The target was a DUF2171 domain-containing protein from a Nitrososphaerota archaeon, possibly represented here by a single domain. Its site spanned helices, strands and loops, and the binder was an antibody Fv. All structures and outcomes below were computational predictions, not laboratory measurements.

Target sequence: MNHISHEQYHKLGPNPKKEARGINDYDLGEVHEVEPDIVVTKKGVLDKGKFYLPKSLVNRFDGDKVLFSISKEDAEFYRKD

Starting Fv: VH: QVQLLESGAVLARPGTSVKISCKASGFTFTSSIIHWVKQRPGQGLEWIGGNLPSIDISMYDPKFQGRVTITADTSTSTVFMELSSLRSEDTAVYYCARLDIVTSSYWGQGTLVTVSS VL: DIQMTQSPSSLSASVGDRVTITCKASQDIYGGVSWYQQKPEKAPKSLIYYTDSLEDGVPSRFSGSGSGTDYTLTISSLQPEDFATYYCLQYGFRSLTFGGGTKVEIK

Folding the sequences together gives this model.
């Protein structure tokens, strides 16, 4: 089974517009900002909640998507409005 | 250069509390998860919990839930761990650490807490 | 919560030996495994992250592998400076779990 290497995480760098999805295609919005340990995603209209997802949860890149190994329930733990 | 600098050793009595600190520099504090790890003399590493400062959430191992509080002060880039109702088995070295899966991990030097009657 | 069973708890080996240390998770772990080396009275040092990615400055004799629940750290030819205690760590969830450690001693 493949997993994302250290080198592949650089693909998140200056390209914050990738779609973000969790387990069972749960909508995490789009990548808004990439920080040292965190990928910040934003769902919905301006000033609405953001997900502050540990990079450890990135499973793979699939075209224009970043797929996170996180359930809907656990994603809410990392959310801040 | 990344640095995690912990507060000094503590001698405490059973039943009291201790609060130790970990000052971070050389990386973006608010977006980094800082963890605390316990190691009793001659024993293995044990995860206590962690904090993500940007949204001020803390996560804890169930064994420590209720006795440990991990907080952060973003103005000083410092994470704190407070352990209450101290007992002899709390005698240990406590490390703060940035445990990353995509870049290097970094550890503080360790804080010795000694609980003696 | 995820349990990490690390084996063996200790082993004796000679310089030049191939050493294999394993960690088994109680369930499939998404974030993978990292491996740490610790010498007496020192903080742990990171060796391997995300199952098999070598940290900068770590000798190539260290390697990691695994998937699902089963993960391995291998030292292909043990050197004198490799006598230490090794730990795996699972960190793909809201909580983290260290393995119990493996003490590698000189035979």
């Amino acid at each position: 089974m493949n997993h994302i290497s250290h080198e592949q995480y650089h693909k998140l760098g200056p390209n914050p517009k990738k779609e973000a999805r969790g387990i069972n295609d749960y909508d995490l919005g789009e990548v808004h900002e990439v920080e040292p340990d965190i990928v910040v995603t934003k769902k919905g209209v301006l000033d609405k909640g953001k997900f502050y997802l540990p990079k450890s949860l990135v499973n793979r890149f699939d075209g224009d998507k970043v797929l996170f190994s996180i359930s809907k329930e656990d994603a809410e733990f990392y959310r801040k409005d | 250069q990344v640095q995690l600098l912990e507060s000094g050793a503590v001698l405490a009595r059973p039943g009291t509390s201790v609060k130790i600190s970990c000052k971070a520099s050389g990386f973006t504090f608010t977006s980094s998860i800082i963890h605390w790890v316990k190691q009793r003399p001659g024993q293995g590493l044990e995860w206590i919990g962690g904090n993500l400062p940007s949204i001020d959430i803390s996560m804890y191992d169930p064994k420590f839930q209720g006795r440990v509080t991990i907080t952060a002060d973003t103005s000083t880039s410092t994470v704190f761990m407070e352990l209450s109702s101290l007992r002899s088995e709390d005698t240990a070295v406590y490390y703060c650490a940035r445990l990353d899966i995509v870049t290097s991990s970094y550890w503080g030097q360790g804080t010795l807490v000694t609980v003696s009657s | 919560d995820i349990q990490m069973t690390q084996s063996p708890s200790s082993l004796s080996a000679s310089v030049g030996d191939r050493v294999t240390i394993t960690c088994k998770a109680s369930q499939d772990i998404y974030g993978g495994v990292s491996w740490y080396q610790q010498k007496p009275e020192k903080a742990p040092k990171s060796l391997i992250y995300y199952t098999d990615s070598l940290e900068d400055g770590v000798p190539s004799r260290f390697s990691g592998s695994g998937s699902g629940t089963d993960y391995t750290l291998t030292i292909s030819s043990l050197q004198p400076e490799d006598f230490a205690t090794y730990y795996c760590l699972q960190y793909g969830f809201r909580s983290l779990t260290f393995g119990g450690g493996t003490k590698v001693e000189i035979k």

Numbering ran sequentially along each chain rather than by an antibody scheme. H: and L: mark the binder's heavy and light chains, and unprefixed residues belong to the target. Each variant was made from, and compared with, the best design so far, termed the parent sequence.

Variant 1 combined H:p.Ser31Gly in CDR-H1, where serine lay against Glu35 and Ile38, with L:p.Phe93Val in CDR-L3, where phenylalanine grazed Leu57 and Tyr78. With these changes, predicted binding improved, and the variant became the parent sequence. H:Gly31 formed a backbone-to-backbone hydrogen bond with Asp37, while L:Val93 only brushed Leu57. Removing the serine side chain may have let the two backbones approach, although neither change was tested alone.

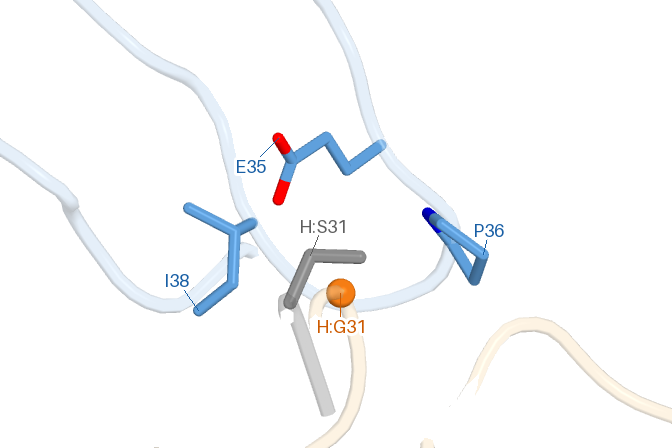
H:p.Ser31Gly beside Glu35, Pro36 and Ile38, with old side chains gray, new ones orange and target residues blue in all close-ups. Throughout, dashed lines are the polar contacts of just the one model drawn; a bond that most other predictions lack is treated as absent in the text.

Variant 2 carried H:p.Gly31Gln, L:p.Asp52Tyr and L:p.Tyr91Leu. The original residues bonded to the Asp37 backbone, hydrogen-bonded to His3 and rested on Ser56, respectively. Modelled target engagement was greatly reduced. No reliable binding arrangement emerged; glutamine may have crowded the backbone contact, but any of the three changes could have contributed.

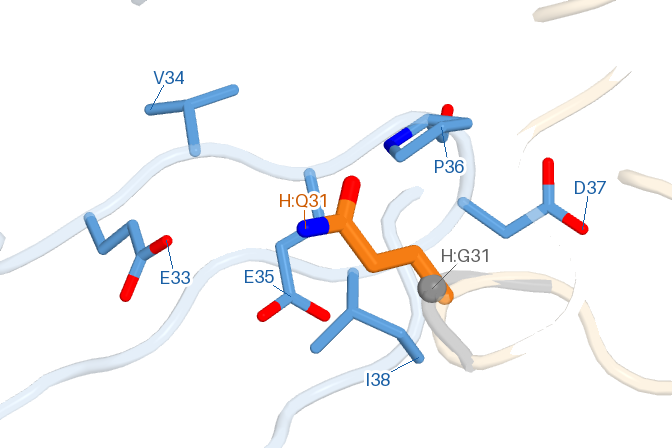
H:p.Gly31Gln near target residues Glu33 to Ile38, superimposed on the parent's pose.

Variant 3 introduced H:p.Arg98Phe and H:p.Asp100Glu in CDR-H3, with L:p.Tyr50Asp in CDR-L2. H:Arg98 formed a salt bridge with Asp37, and H:Asp100 sat against that same acid. L:Tyr50 contacted His3 and hydrogen-bonded to Tyr9 and the Lys55 and Val58 backbones. Relative to the parent sequence, the variant was expected to bind far worse. Its placement was uncertain, plausibly because Asp37 lost its positive partner while an acidic neighbor remained.

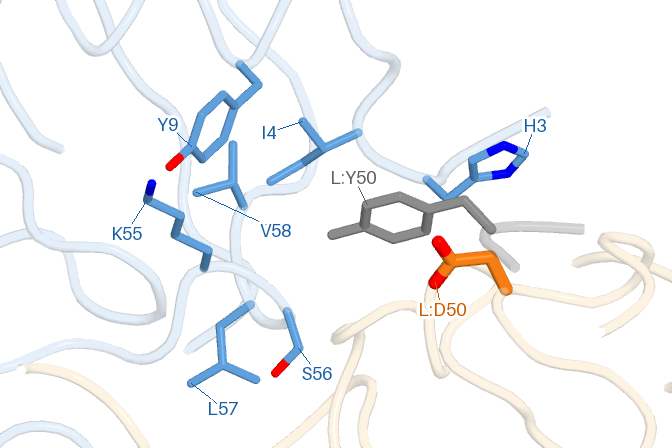
L:p.Tyr50Asp with His3, Ile4, Tyr9 and Lys55 to Val58.

Variant 4 comprised H:p.Thr28Ser, H:p.Thr103Ser and L:p.Tyr91Arg. H:Thr28 touched Pro36, H:Thr103 had no consistent partner, and L:Tyr91 lay on Ser56. With these changes, predicted binding improved markedly, and all were carried forward. L:Arg91 packed against Pro54 and Ser56 and hydrogen-bonded to Ser56 and Tyr78. H:Val102 gained contact with Ser56, and L:Val93 with Leu57 and Ile70. Neither serine added contacts, suggesting, without isolating it, a benefit from arginine's reach and hydrogen-bond donors.

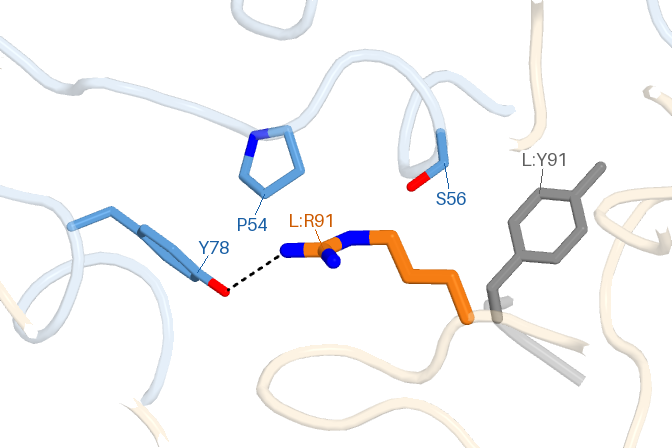
L:p.Tyr91Arg with Pro54, Ser56 and Tyr78.

Variant 5 paired H:p.Gly31Met, at the Asp37 backbone contact, with H:p.Leu52Thr in CDR-H2, where leucine packed against Ile38, Tyr52 and Tyr78. Computed engagement fell far below that of the parent sequence. The Fv adopted a different pose, with H:Met31 at Ser56 and Tyr78 and H:Thr52 at Phe77 and Tyr78. Added bulk at one position and reduced hydrophobic surface at the other may have disfavored the original fit.

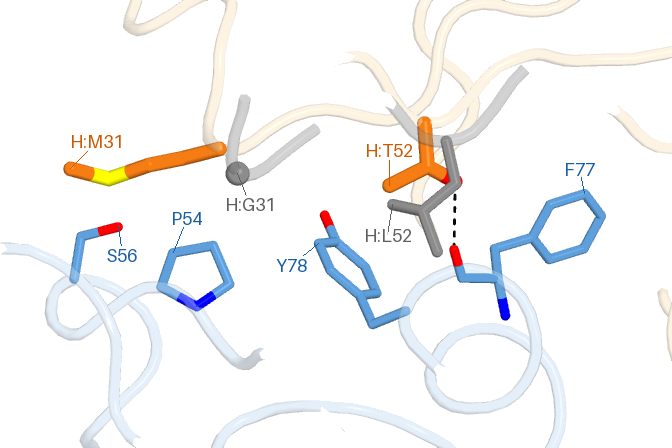
H:p.Gly31Met and H:p.Leu52Thr with Pro54, Ser56, Phe77 and Tyr78, the parent superimposed on the variant's pose.

Variant 6 contained H:p.Ser28Asn, H:p.Ile33Arg and L:p.Asp52Leu. H:Ser28 touched Pro36, and L:Asp52 by then lacked a regular contact. H:Ile33 packed against Asp37, Ile38 and Pro54, with its backbone bonded to Asp37. Relative to the parent sequence, much weaker binding was predicted. The complex could not be modelled with confidence, perhaps because a long, charged arginine suited isoleucine's largely nonpolar niche poorly.

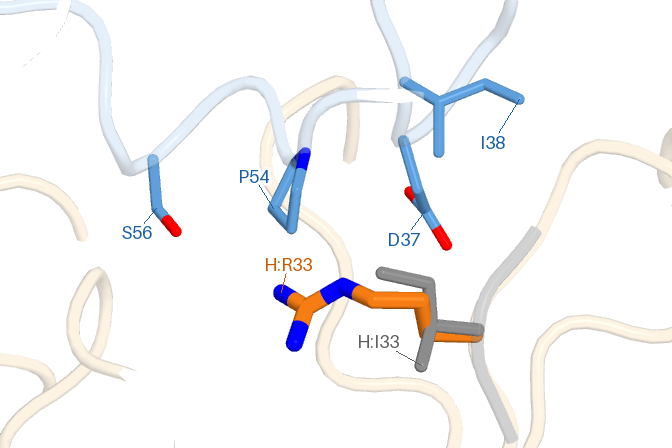
H:p.Ile33Arg with Asp37, Ile38, Pro54 and Ser56, superimposed on the parent's pose.

Variant 7 combined H:p.Ser32Gly and L:p.Tyr30Lys. The serine only skimmed Pro36 and Asp37, and the CDR-L1 tyrosine lightly touched His3, Asn59 and Ser69. With these changes, predicted binding weakened sharply, and no dependable pose was found. Such marginal contacts did not explain the loss.

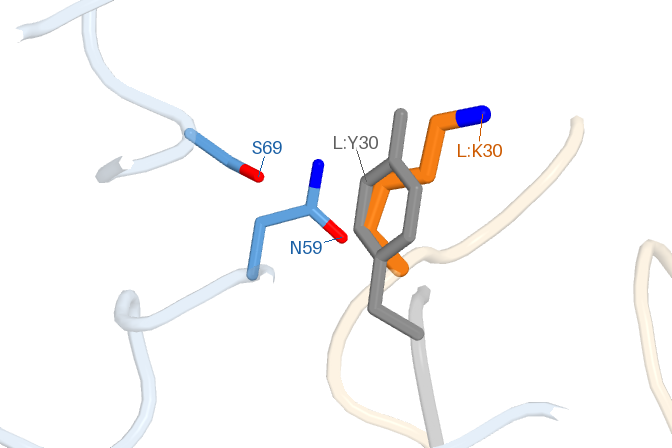
L:p.Tyr30Lys with Asn59 and Ser69, superimposed on the parent's pose.

Variant 8 carried H:p.Ser32Lys, H:p.Leu52Arg and H:p.Val102Gln. The serine skimmed Pro36 and Asp37, the leucine contacted Ile38, Tyr52 and Tyr78, and the valine contacted Tyr9, Lys55 and Ser56. Modelled engagement was strongly reduced. The Fv could not be placed reliably, possibly because two hydrophobic packing residues became longer and polar at once.

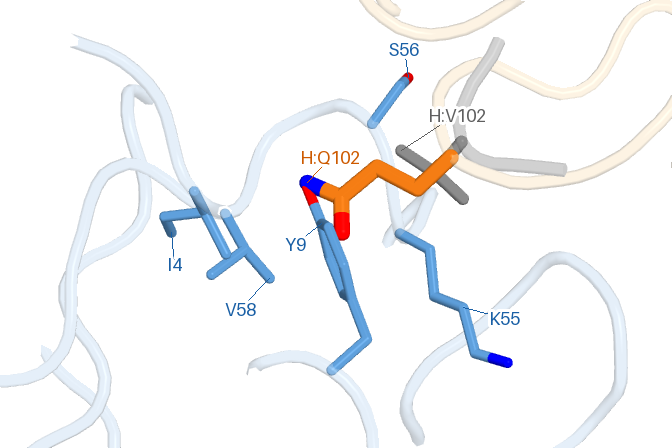
H:p.Val102Gln with Ile4, Tyr9, Lys55, Ser56 and Val58, superimposed on the parent's pose.

Variant 9 introduced H:p.Ser54Lys, H:p.Ile57Leu and H:p.Ile101Thr. The original residues rested on Tyr52, on Phe77 and Tyr78, and on Ser56, respectively. Relative to the parent sequence, this variant was expected to bind better, and it became the new parent. H:Lys54 formed salt bridges with Glu33 and Glu35 while packing against Ile38 and Tyr52. H:Leu57 kept both aromatic contacts, and H:Thr101 merely grazed Asp37. Lysine seemed the likeliest contributor, since its hydrocarbon stem and charged tip matched a nonpolar patch bordered by acids.

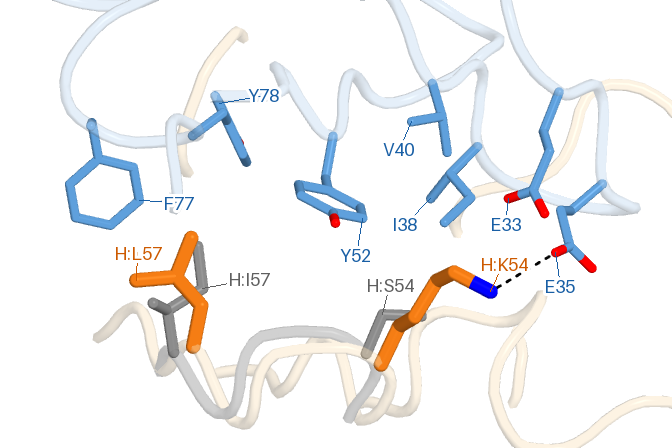
H:p.Ser54Lys and H:p.Ile57Leu with Glu33, Glu35, Ile38, Val40, Tyr52, Phe77 and Tyr78.

Variant 10 comprised H:p.Gly31Ser, L:p.Val93Phe and L:p.Arg94Ser. H:Gly31 bonded to the Asp37 backbone, while L:Val93 touched Ile70 and Asp74 and bonded through its backbone to Tyr78. L:Arg94 paired with Asp74 and lay on Phe77. With these changes, predicted binding weakened substantially. H:Ser31 bonded to Glu35 instead, L:Phe93 kept packing but lost its backbone bond, and L:Ser94 hydrogen-bonded to Asp74 without reaching Phe77. The H:Ile33–Ile38 and H:Lys54–Glu33 contacts also disappeared, suggesting a wider loosening.

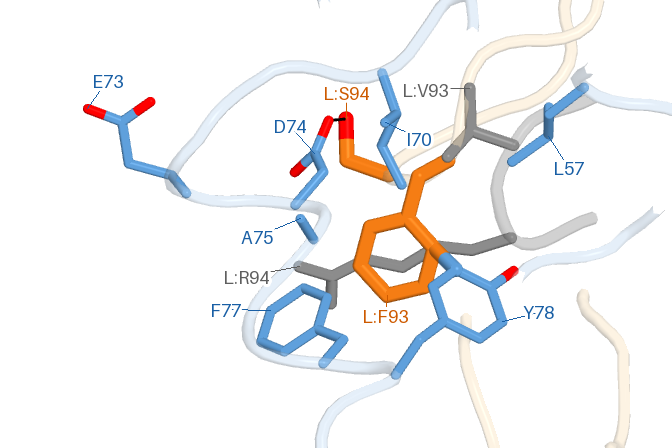
L:p.Val93Phe and L:p.Arg94Ser with Leu57, Ile70, Glu73 to Ala75, Phe77 and Tyr78.

Variant 11 contained H:p.Ser32Thr, H:p.Leu52Pro and H:p.Leu57Gly. H:Ser32 brushed Asp37, H:Leu52 contacted Ile38, Tyr52 and Tyr78, and H:Leu57 contacted Phe77 and Tyr78. Computed engagement was far lower. In an altered pose, the H:Thr32 backbone bonded to Tyr78, H:Pro52 lay on Phe77 and Tyr78, and H:Gly57 scarcely reached Phe77. Removing both leucines probably deprived CDR-H2 of much of its hydrophobic grip.

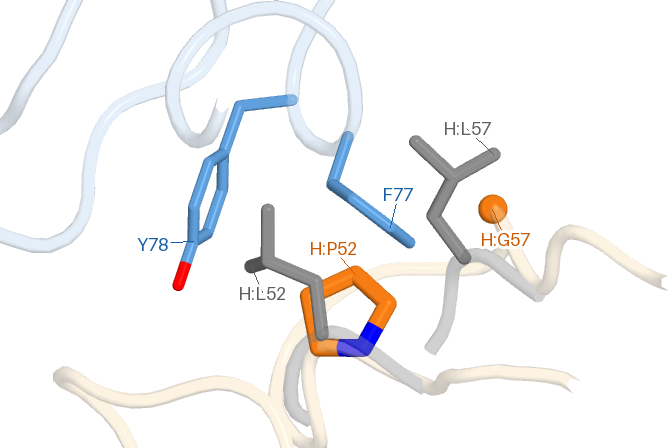
H:p.Leu52Pro and H:p.Leu57Gly with Phe77 and Tyr78, the parent superimposed on the variant's pose.

Variant 12 combined H:p.Gly31Ser, H:p.Asp100Asn, L:p.Ser53Asn and L:p.Val93Phe. H:Gly31 bonded to Asp37, H:Asp100 bonded to Ser56, L:Ser53 had no stable partner, and L:Val93 engaged Ile70, Asp74 and Tyr78. Relative to the parent sequence, far poorer binding was predicted. H:Ser31 and L:Phe93 retained the backbone bonds, H:Asn100 bonded to Asp37, and L:Asn53 grazed His6. The contacts explained little, although H:Ile33 lost Ile38, as in variant 10, which also reversed both changes of variant 1.

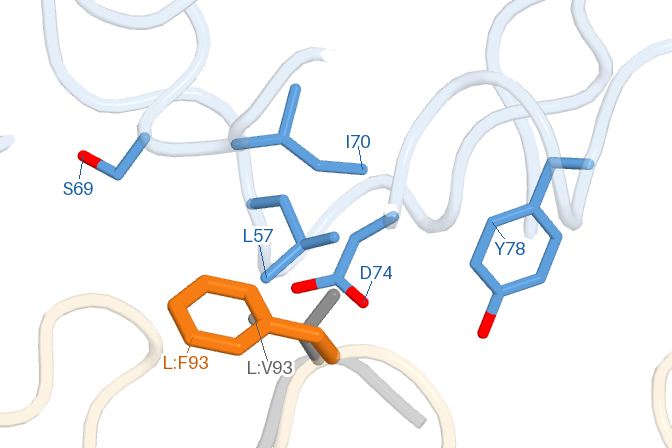
L:p.Val93Phe with Leu57, Ser69, Ile70, Asp74 and Tyr78.

Variant 13 paired L:p.Tyr50Val with L:p.Ser53Tyr. The tyrosine then packed against Ile4 and bonded to its backbone, whereas the serine made no lasting contact. With these changes, predicted binding held steady, and the parent sequence was retained. L:Val50 met Ser5, His6 and Tyr9, both L:Tyr53 and L:Tyr49 engaged His6, and H:Ser103 bonded to Asp37. These gains may have offset the lost Ile4 contacts.

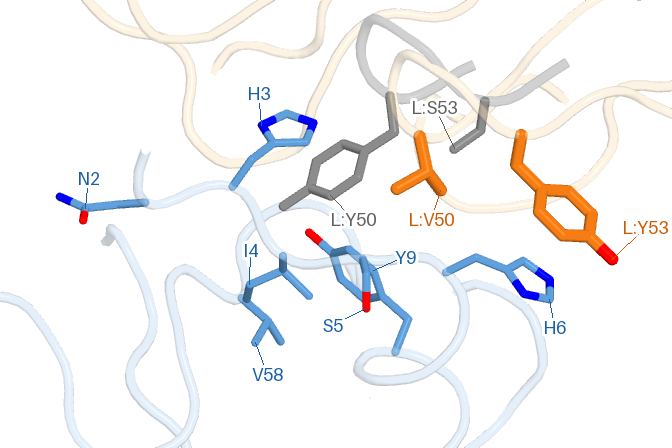
L:p.Tyr50Val and L:p.Ser53Tyr with Asn2 to His6, Tyr9 and Val58.

Variant 14 carried H:p.Pro53Ile, L:p.Arg91Glu, L:p.Arg94Leu and L:p.Leu96Ala. L:Arg91 by then only brushed Ser56, L:Arg94 contacted Phe77 and formed a salt bridge with Asp74, and the other two residues had no consistent partners. Modelled engagement improved, and this became the parent sequence. L:Glu91 rested on Ser56, and L:Leu94 packed against Phe77 and Tyr78, taking over the backbone bond to Tyr78 from L:Val93. H:Ile53 and L:Ala96 made no regular contact. H:Leu52 gained Pro54, while H:Leu57 and H:Met59 lost Phe77. Packing on the aromatic pair may have outweighed the lost salt bridge, although no change was isolated.

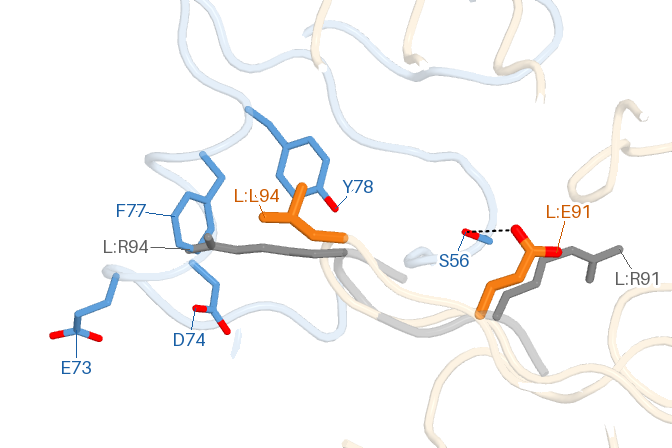
L:p.Arg94Leu and L:p.Arg91Glu with Ser56, Glu73, Asp74, Phe77 and Tyr78.

Variant 15 introduced H:p.Arg98Lys, H:p.Asp100Ser and L:p.Leu94Met. The original residues paired with Asp37, touched Ser56, and engaged Phe77 and Tyr78, respectively. Relative to the parent sequence, binding was expected to be about the same, and the changes were not kept. H:Lys98 preserved the salt bridge, L:Met94 reproduced leucine's contacts, and H:Ser100 grazed Asp37. Conserving positive charge at H:98 and hydrophobicity at L:94 probably accounted for the tolerance.

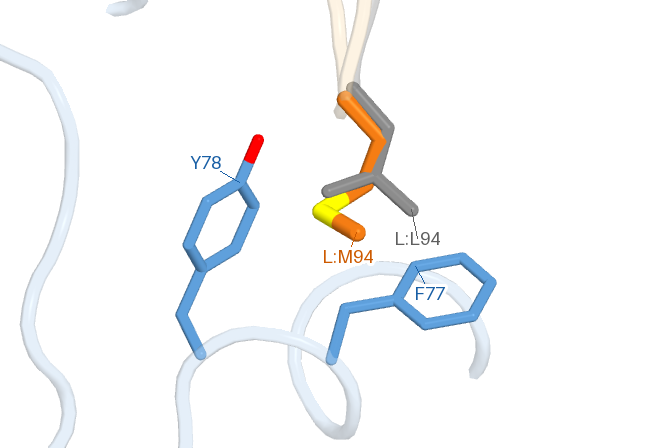
L:p.Leu94Met with Phe77 and Tyr78.

Variant 14, which built on variants 1, 4 and 9, was the best design overall. It had a confidently modelled interface and was predicted to bind far better than the starting Fv.

Final Fv: VH: QVQLLESGAVLARPGTSVKISCKASGFSFTGSIIHWVKQRPGQGLEWIGGNLIKIDLSMYDPKFQGRVTITADTSTSTVFMELSSLRSEDTAVYYCARLDTVSSSYWGQGTLVTVSS VL: DIQMTQSPSSLSASVGDRVTITCKASQDIYGGVSWYQQKPEKAPKSLIYYTDSLEDGVPSRFSGSGSGTDYTLTISSLQPEDFATYYCLQEGVLSATFGGGTKVEIK

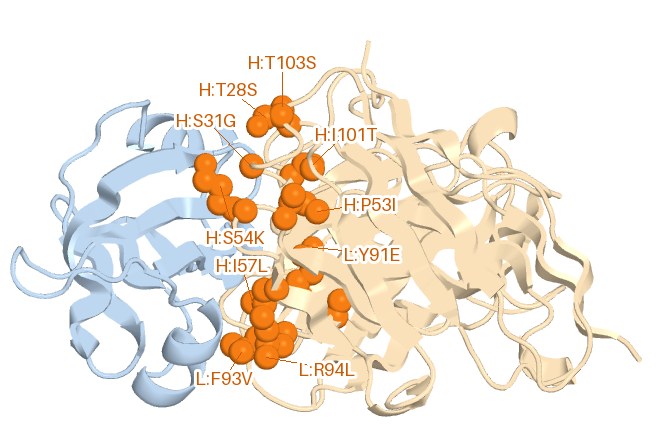
The final complex, with the target pale blue, the binder pale orange and side chains differing from the start shown as orange spheres.

Because changes were always made in combination, the preferences at individual positions remained inferences. Along the target's acidic stretch, the predictions favored lysine at H:54 for Glu33 and Glu35, arginine or lysine at H:98 for Asp37, and glycine at H:31 against the Asp37 backbone. On the surface formed by Ile38, Tyr52, Pro54, Phe77 and Tyr78, they favored aliphatic side chains at H:33, H:52, H:55 and H:57, and leucine or methionine at L:94. Valine suited L:93 beside Ile70 and H:102 beside Lys55. Neither a positive charge at L:91 nor a salt bridge to Asp74 appeared essential, and L:50 tolerated valine alongside a tyrosine at L:53. The predictions disfavored combinations that added a side chain at H:31, replaced H:Ser32 or H:Leu52, put polar residues at H:33 or H:102, restored phenylalanine at L:93, or left Asp37 without its positive partner.